Q: The target is a PIN domain protein from Rickettsia: MIGIDTNILVRYLTEDDLVQSVKATELIKKYFGQENSIFINNIVICELVWVLEKGYKYSKEQIIMVLKEIFSTVEFSFENQQILWLSILEYETHKTDFLIF

The starting binder is a nanobody, numbered sequentially along its chain: QVQLQESGGGLVQAGGSLRLSCAASERTASINAMGWFRQGPGKEREFAAAINLFRGRTYYADSVKGRFTISRDNDKNTVYLQMNSLKPDDTAVYYCAAARPIRRGSIRDEDAYLYWGQGTQVTVSS

This is the structural model for those sequences.
Amino acid sequence: MIGIDTNILVRYLTEDDLVQSVKATELIKKYFGQENSIFINNIVICELVWVLEKGYKYSKEQIIMVLKEIFSTVEFSFENQQILWLSILEYETHKTDFLIF
Amino acid sequence: QVQLQESGGGLVQAGGSLRLSCAASERTASINAMGWFRQGPGKEREFAAAINLFRGRTYYADSVKGRFTISRDNDKNTVYLQMNSLKPDDTAVYYCAAARPIRRGSIRDEDAYLYWGQGTQVTVSS
């Protein structure tokens, strides 16, 4: 099991840099089919939301879809899966900034 | 659960143009990317063009760069492939594909795409 940081996750999701995005994709692909093999901590998730919103101008709806897909990715593991899901639902249903409980 | 419907294929003379369309079902909020792949006679299916639907960034195979333009209509959940300066080598079945917000690889890799259309034939005569 490996931990990934916000930069790796951003490069993988956006494919905005040819060299770095290829490296990020290759790293993540090594763990395909391995359940709970890639750890993503709460700080990384919060930083990702901020980067996508402020740096890449994603809409709230797009960020929610990214978060739900991250949550549903079998290779990903989290600090607290139940708390993360509740935090995503709260973000979806209210006009607030993203916050993990 | 996402359905893709292609249109706009046909027969065209070399040097001509065609515009392909691909409409996605009403669940497009779950789609991060749409792309076009093509399979010529006796060849493997290859990447042609894709667009990241969240950012609007476009990606092209070297063989079509400068001649093909991918674009989108966000209101209609539709992407278009404008194909100009067509050559006989562009003859292929063109497939529309769509990927979830977390792709299973690069936007250029067909394995990253979960949803596929049935394909539309483009034939370029000399």

All structures and outcomes here are model predictions, not experimental measurements.

If P101S and S106G, both in the binder's CDR3, were the only differences from the starting design, would binding remain the same?

A: No, it is predicted to fall sharply, and the variant has no reliable pose. P101 lies against the target's helical residues M65, V66 and E69, while S106 hydrogen-bonds to target E15. Replacing proline and introducing glycine may loosen the loop as well as cost contacts, but the two effects cannot be separated.

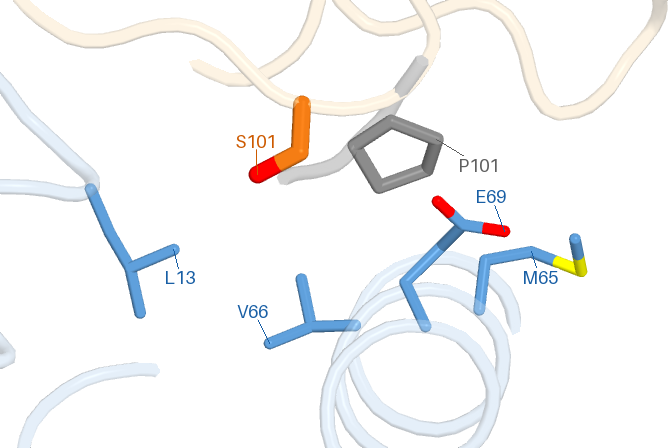
P101S overlaid on the earlier pose near target L13, M65, V66 and E69, with the old side chain gray, the new one orange and target residues blue. Dashes in these pictures mark polar contacts in a single prediction; some don't hold up in repeat predictions, and the text doesn't count them.

Q: Should R104M, in CDR3, be considered a gain-of-binding variant?

A: No, it is predicted to lose heavily. R104 rests against target F32 and forms a salt bridge with E75. Methionine offers a long, nonpolar chain but no charge, and its placement is uncertain, which suggests that the salt bridge matters.

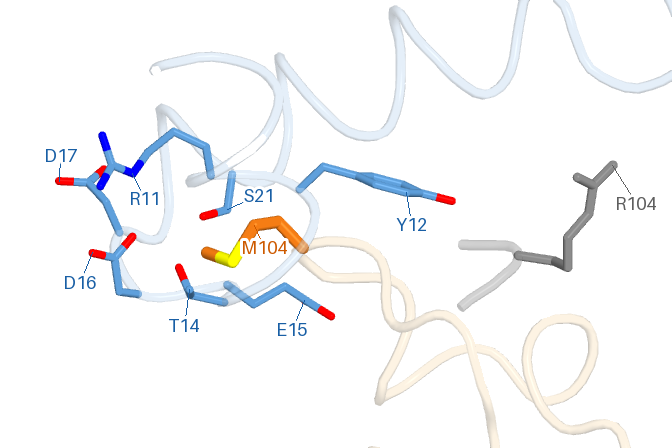
R104M overlaid on the earlier pose, with target R11, Y12, E15 and D16.

Q: How would you characterise the impact of I102V, in CDR3, on the bound state?

A: The modelled bound state is stabilised, making this the running best. I102 contacts target L13, E69 and I70. Valine, one carbon smaller, contacts L13, V66 and E69. It may fit this largely hydrophobic patch more comfortably, even though binder R103 loses its hydrogen bond to the L13 backbone.

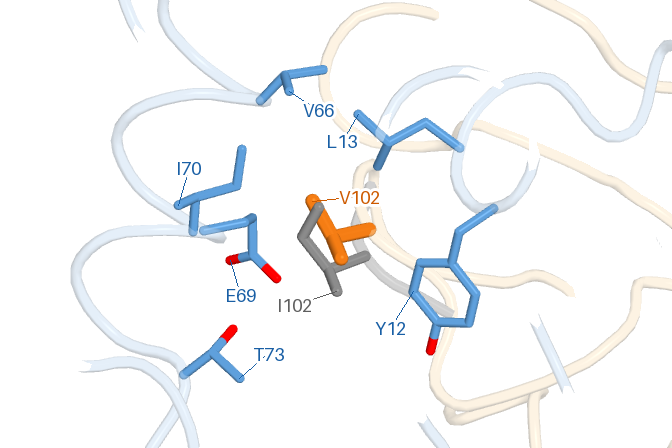
I102V among target L13, V66, E69 and I70.

Q: Would you label the CDR3 variant D109Y as gain, loss or neutral for binding?

A: A large predicted loss. D109 forms a salt bridge with target K29, whereas the uncharged tyrosine finds no lasting partner. The disturbance appears to spread along the loop: binder V102 loses contact with target L13, and binder G105 loses its backbone hydrogen bond to target Y12.

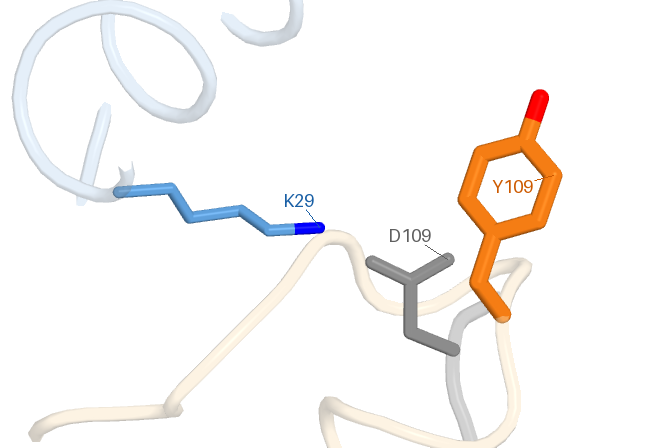
D109Y beside target K29.

Q: If R55F in CDR2 and G105P in CDR3 were the only differences from the running best, would binding remain the same?

A: No, a steep decrease is predicted, with no dependable pose. R55 lies against target Y56 and Y58, and the G105 backbone hydrogen-bonds to target Y12. Proline restricts the backbone and has no amide hydrogen to donate, while phenylalanine replaces a flexible, charged chain with a rigid ring. Either could be responsible.

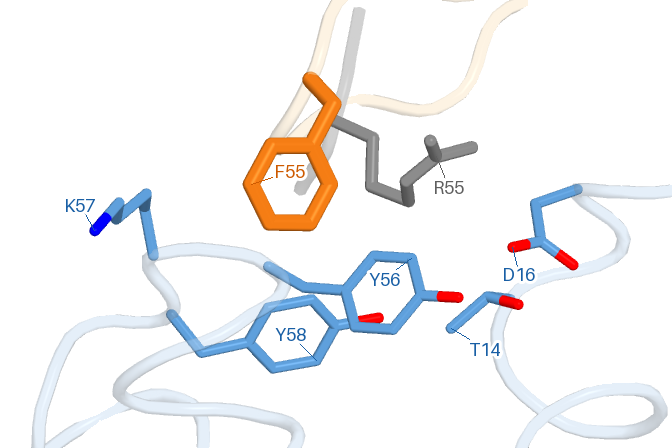
R55F overlaid on the earlier pose, near target T14, Y56 and Y58.

Q: Should R55Q with R57S, both in CDR2, be considered a gain-of-binding variant?

A: Yes, it gains predicted binding and becomes the running best. Where R55 rested on target Y56 and Y58, Q55 sits against T14 and hydrogen-bonds to its backbone and to Y58. S57 gives up the arginine's packing and hydrogen bond with target D16. Binder F54 gains contact with target V66, and binder R103 recovers its bond to the L13 backbone. The glutamine's polar contacts are a plausible cause, but this variant isolates neither substitution.

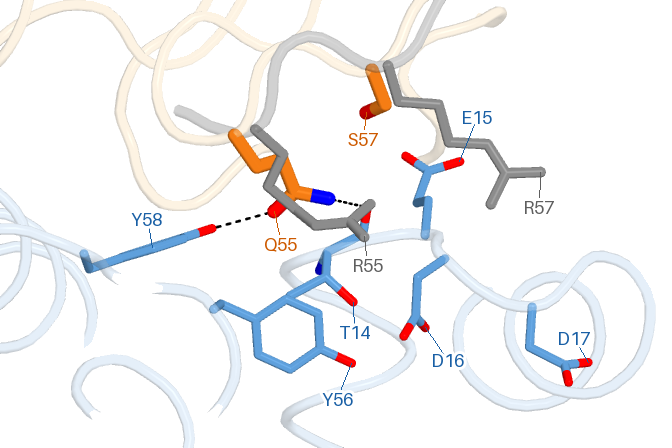
R55Q and R57S with target T14, D16, Y56 and Y58.

Q: What impact does Q55I have on the bound state?

A: The bound state is strongly destabilised in the prediction, and no pose can be trusted. Isoleucine cannot make the glutamine's side-chain hydrogen bonds, and its nonpolar bulk may be unwelcome beside the polar groups of target T14 and Y58.

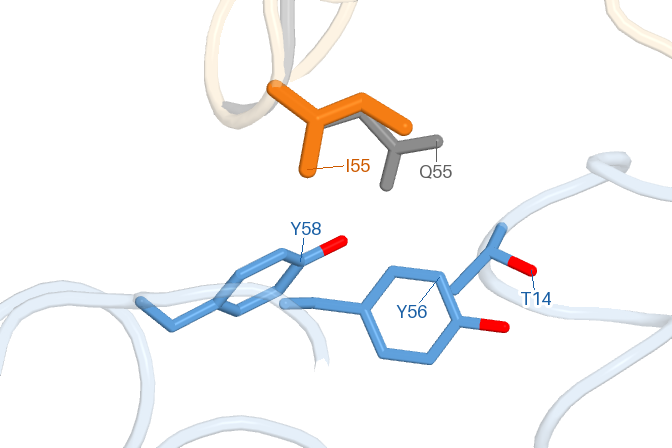
Q55I overlaid on the earlier pose, near target T14, Y56 and Y58.

Q: Is F54L, in CDR2, a gain, a loss or neutral for binding?

A: A large predicted loss, with the binder's placement left in doubt. F54 nestles against target Y58, Q62 and V66. Leucine is also hydrophobic, so this surface probably needs the size or flat shape of an aromatic ring.

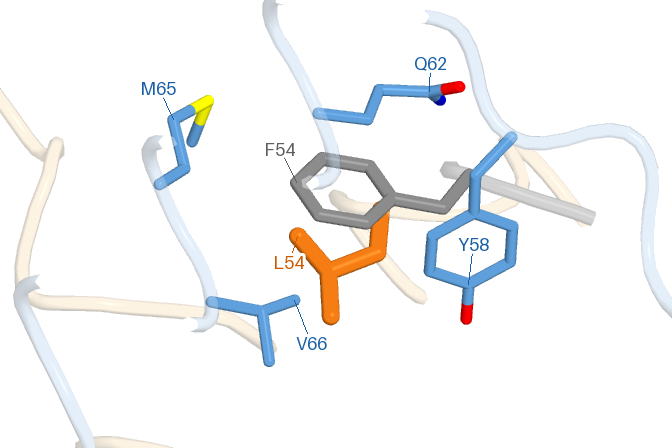
F54L with target Y58, Q62, M65 and V66.

Q: If only N52K in CDR2 and I107D in CDR3 set a variant apart from the running best, would binding remain the same?

A: No, it is expected to drop a long way. N52 only grazes target L13, T14 and Y58, and K52 adds a salt bridge with E15. However, D107 loses both the packing and the backbone hydrogen bond that I107 has with E15. The pose shifts, and binder R103 loses its bond to the target's L13 backbone. Repulsion between D107 and E15 is plausible, though the lysine may share the blame.

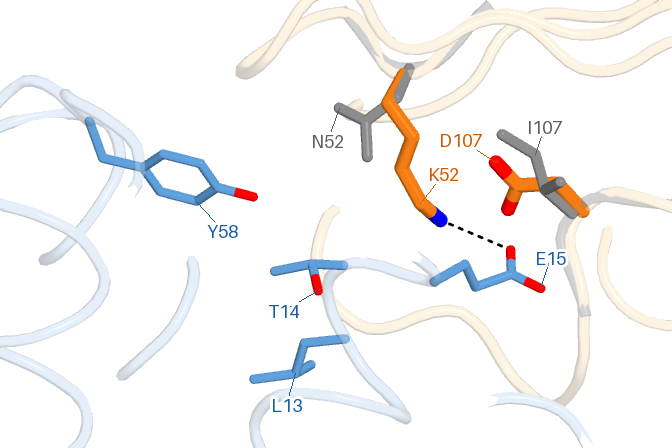
N52K and I107D with target L13, T14, E15 and Y58.

Q: Does I107L count as a gain-of-binding variant?

A: No, its predicted binding is far weaker. Leucine keeps the isoleucine's packing and backbone hydrogen bond with target E15, and binder R103 even adds a bond to the target's Y12 backbone. The contacts do not explain this loss.

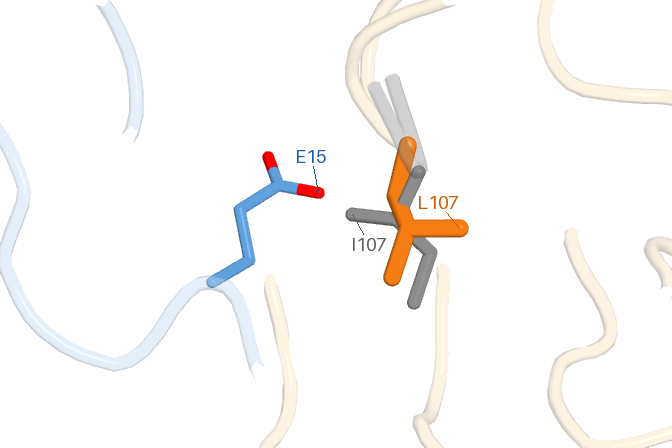
I107L beside target E15.

Q: How would you characterise the joint impact of Q55R and V102I on the bound state?

A: The modelled bound state is destabilised. Both substitutions restore starting residues. R55 touches target T14, D16 and Y56 but lacks the glutamine's hydrogen bonds. I102 contacts target Y12, E69 and I70, whereas valine in the running best contacts L13, E69 and I70. Binder R103 gains a bond to the Y12 backbone, which evidently does not compensate.

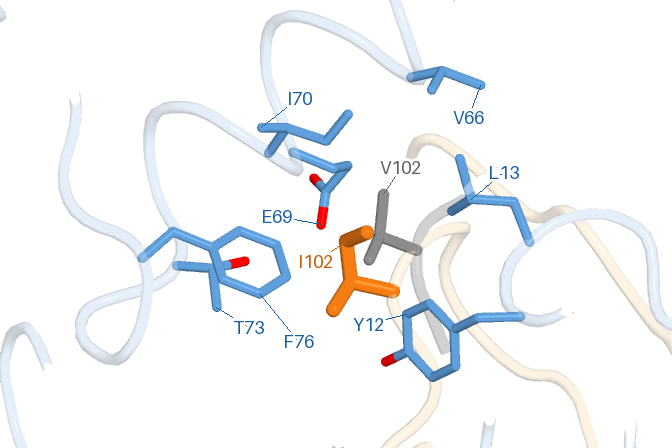
V102I with target Y12, L13, E69 and I70.

Q: Would you label R104N as gain, loss or neutral?

A: A large predicted loss, without a credible pose. Asparagine is polar but short and uncharged, so it is unlikely to replace the arginine's contact with target F32 or its salt bridge with E75. Together with the methionine result, this suggests that neither length nor polarity is enough without positive charge.

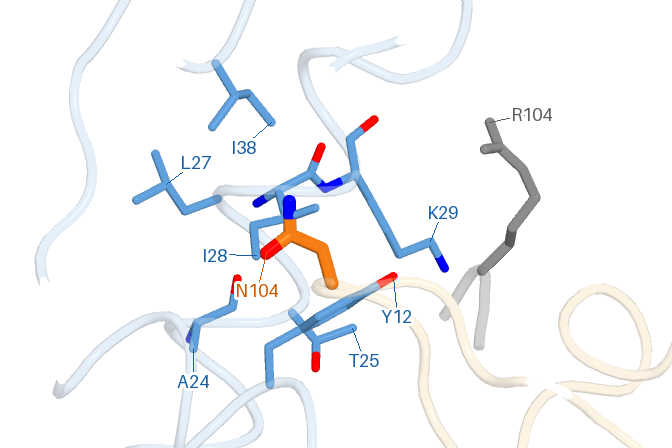
R104N overlaid on the earlier pose, near target Y12, T25, I28 and K29.

Q: If F54N were the only difference from the running best, would binding remain the same?

A: No, it is predicted to decrease greatly. The small, polar asparagine keeps none of the ring's contacts with target Y58, Q62 and V66. Binder Q55, Y59 and R103 also lose hydrogen bonds, to target Y58, T14 and L13 respectively. F54 therefore seems to be an anchor that positions other residues.

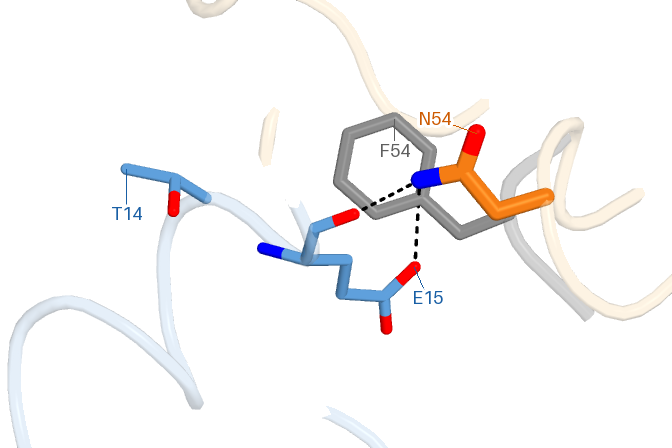
F54N with the earlier binder overlaid on the new pose, near target T14 and E15.

Q: Should V102I on its own be considered a gain-of-binding variant?

A: No, it loses predicted binding. Isoleucine touches the same target residues as valine here: L13, E69 and I70. Yet binder F54 loses contact with target V66, and binder Q55 loses its bond to the target's T14 backbone. The extra carbon may nudge CDR2 out of place. This substitution could also account for the loss seen when it is paired with Q55R.

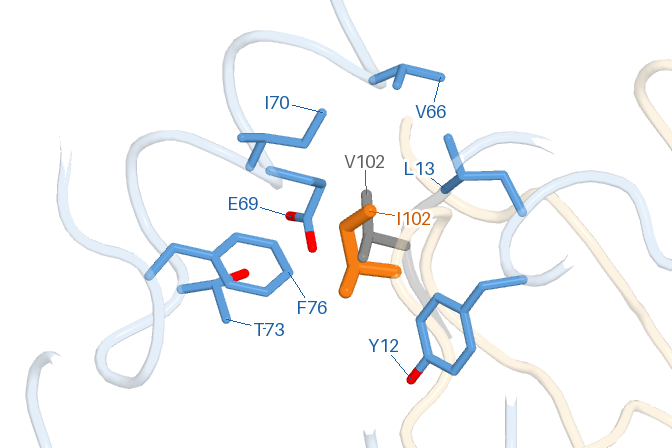
V102I among target L13, V66, E69 and I70.

Q: What do V102H and R103K, neighbours in CDR3, do to the bound state?

A: They strongly destabilise it in the prediction. The larger, more polar histidine loses the valine's packing against target L13, E69 and I70, and only brushes E69 and T73. K103 keeps a salt bridge with target E15 and a hydrogen bond with Y12, but lacks the arginine's bond to the L13 backbone. Histidine fits the pattern of larger residues faring poorly at 102, although the lysine may contribute too.

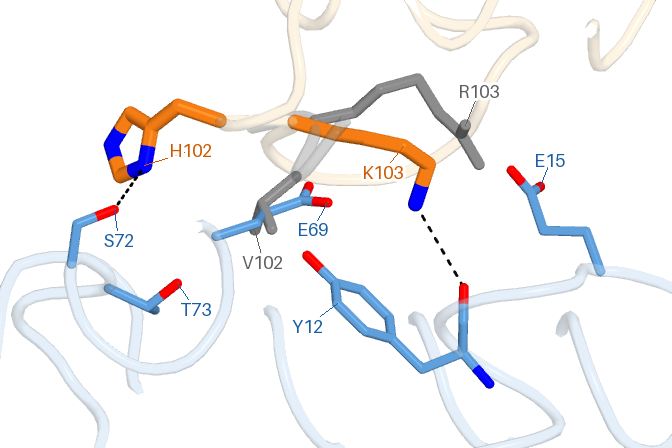
V102H and R103K with the earlier binder overlaid on the new pose, near target Y12, E15, E69 and T73.

Q: Is S30N, in CDR1, a gain, a loss or neutral?

A: Neutral in the prediction, so it is not kept. S30 only skims target M65, and asparagine skims M65 and E69. Binder Q55 gains packing against target Y58 but loses its bond to the T14 backbone. Position 30 appears too peripheral for this substitution to matter much.

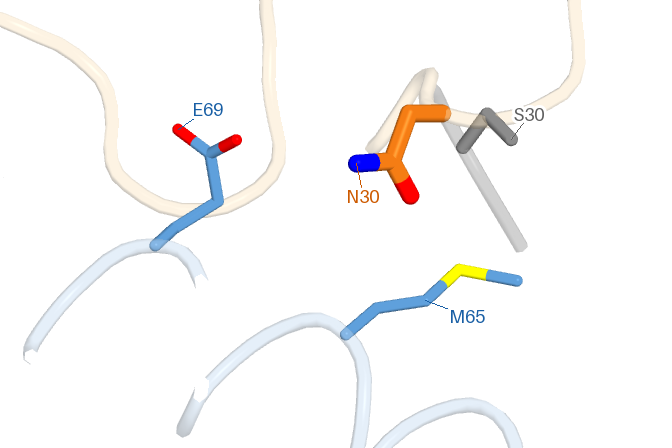
S30N near target M65 and E69.

Q: If Q55T were the only difference from the running best, would binding remain the same?

A: No, it is predicted to increase, and this becomes the running best. Threonine stays against target T14 but drops the glutamine's hydrogen bonds to T14 and Y58, so those bonds are not essential. Instead, binder N52 bonds to the T14 backbone and binder R103 gains a bond to the target's Y12 backbone. A small polar side chain may let the loops settle better. Isoleucine branches in the same way and fares badly, which points to size or polarity rather than branching.

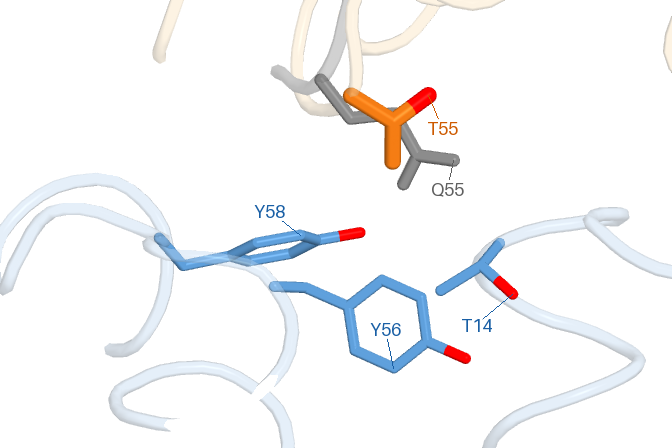
Q55T with target T14, Y56 and Y58.

Q: Should S57R be considered a gain-of-binding variant?

A: No, predicted binding is about the same, and serine stays. S57 has no persistent contact, while arginine rests against target D16 to no evident benefit. This hints that position 55 drives the earlier gain from R55Q with R57S, although that position now holds threonine.

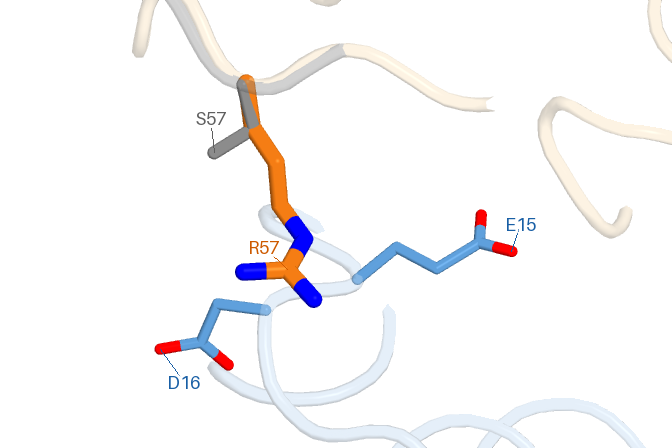
S57R near target E15 and D16.

Q: Which design is best overall, and what does this target want from a binder?

A: The best carries R55T, R57S and I102V. It is predicted to bind far better than the starting design, with a confidently modelled interface. Its sequence is: QVQLQESGGGLVQAGGSLRLSCAASERTASINAMGWFRQGPGKEREFAAAINLFTGSTYYADSVKGRFTISRDNDKNTVYLQMNSLKPDDTAVYYCAAARPVRRGSIRDEDAYLYWGQGTQVTVSS

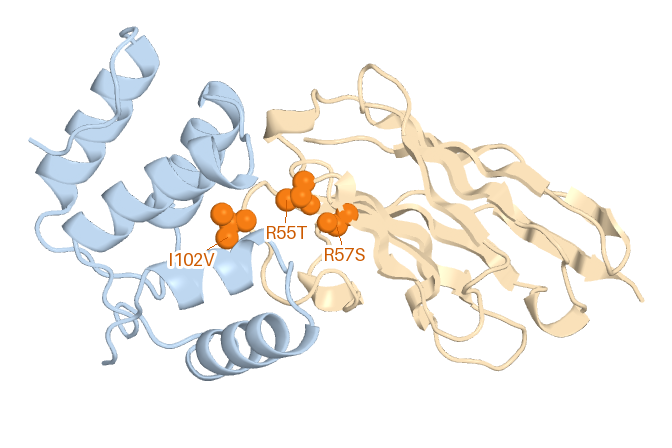
The whole final complex, with the target pale blue, the binder pale orange and side chains that differ from the start as orange spheres.

The predictions favor an aromatic ring at binder position 54, against target Y58, Q62 and V66, and a compact valine at 102, against L13, V66 and E69. At 55 they favor a small polar residue beside target T14, with threonine the best of those tried. They also favor complementary charges: binder R104 with target E75, and binder D109 with target K29.

Target E15 is a hub, engaged by binder Y59, R103, S106 and I107, and isoleucine is preferred even to leucine at 107. Binder P101, R103, G105 and S106 seem worth keeping, though they are changed only in paired substitutions. Positions 30 and 57 tolerate the alternatives tried.

The predictions argue against removing the ring at 54, enlarging 102, placing nonpolar bulk at 55, or neutralising 104 or 109.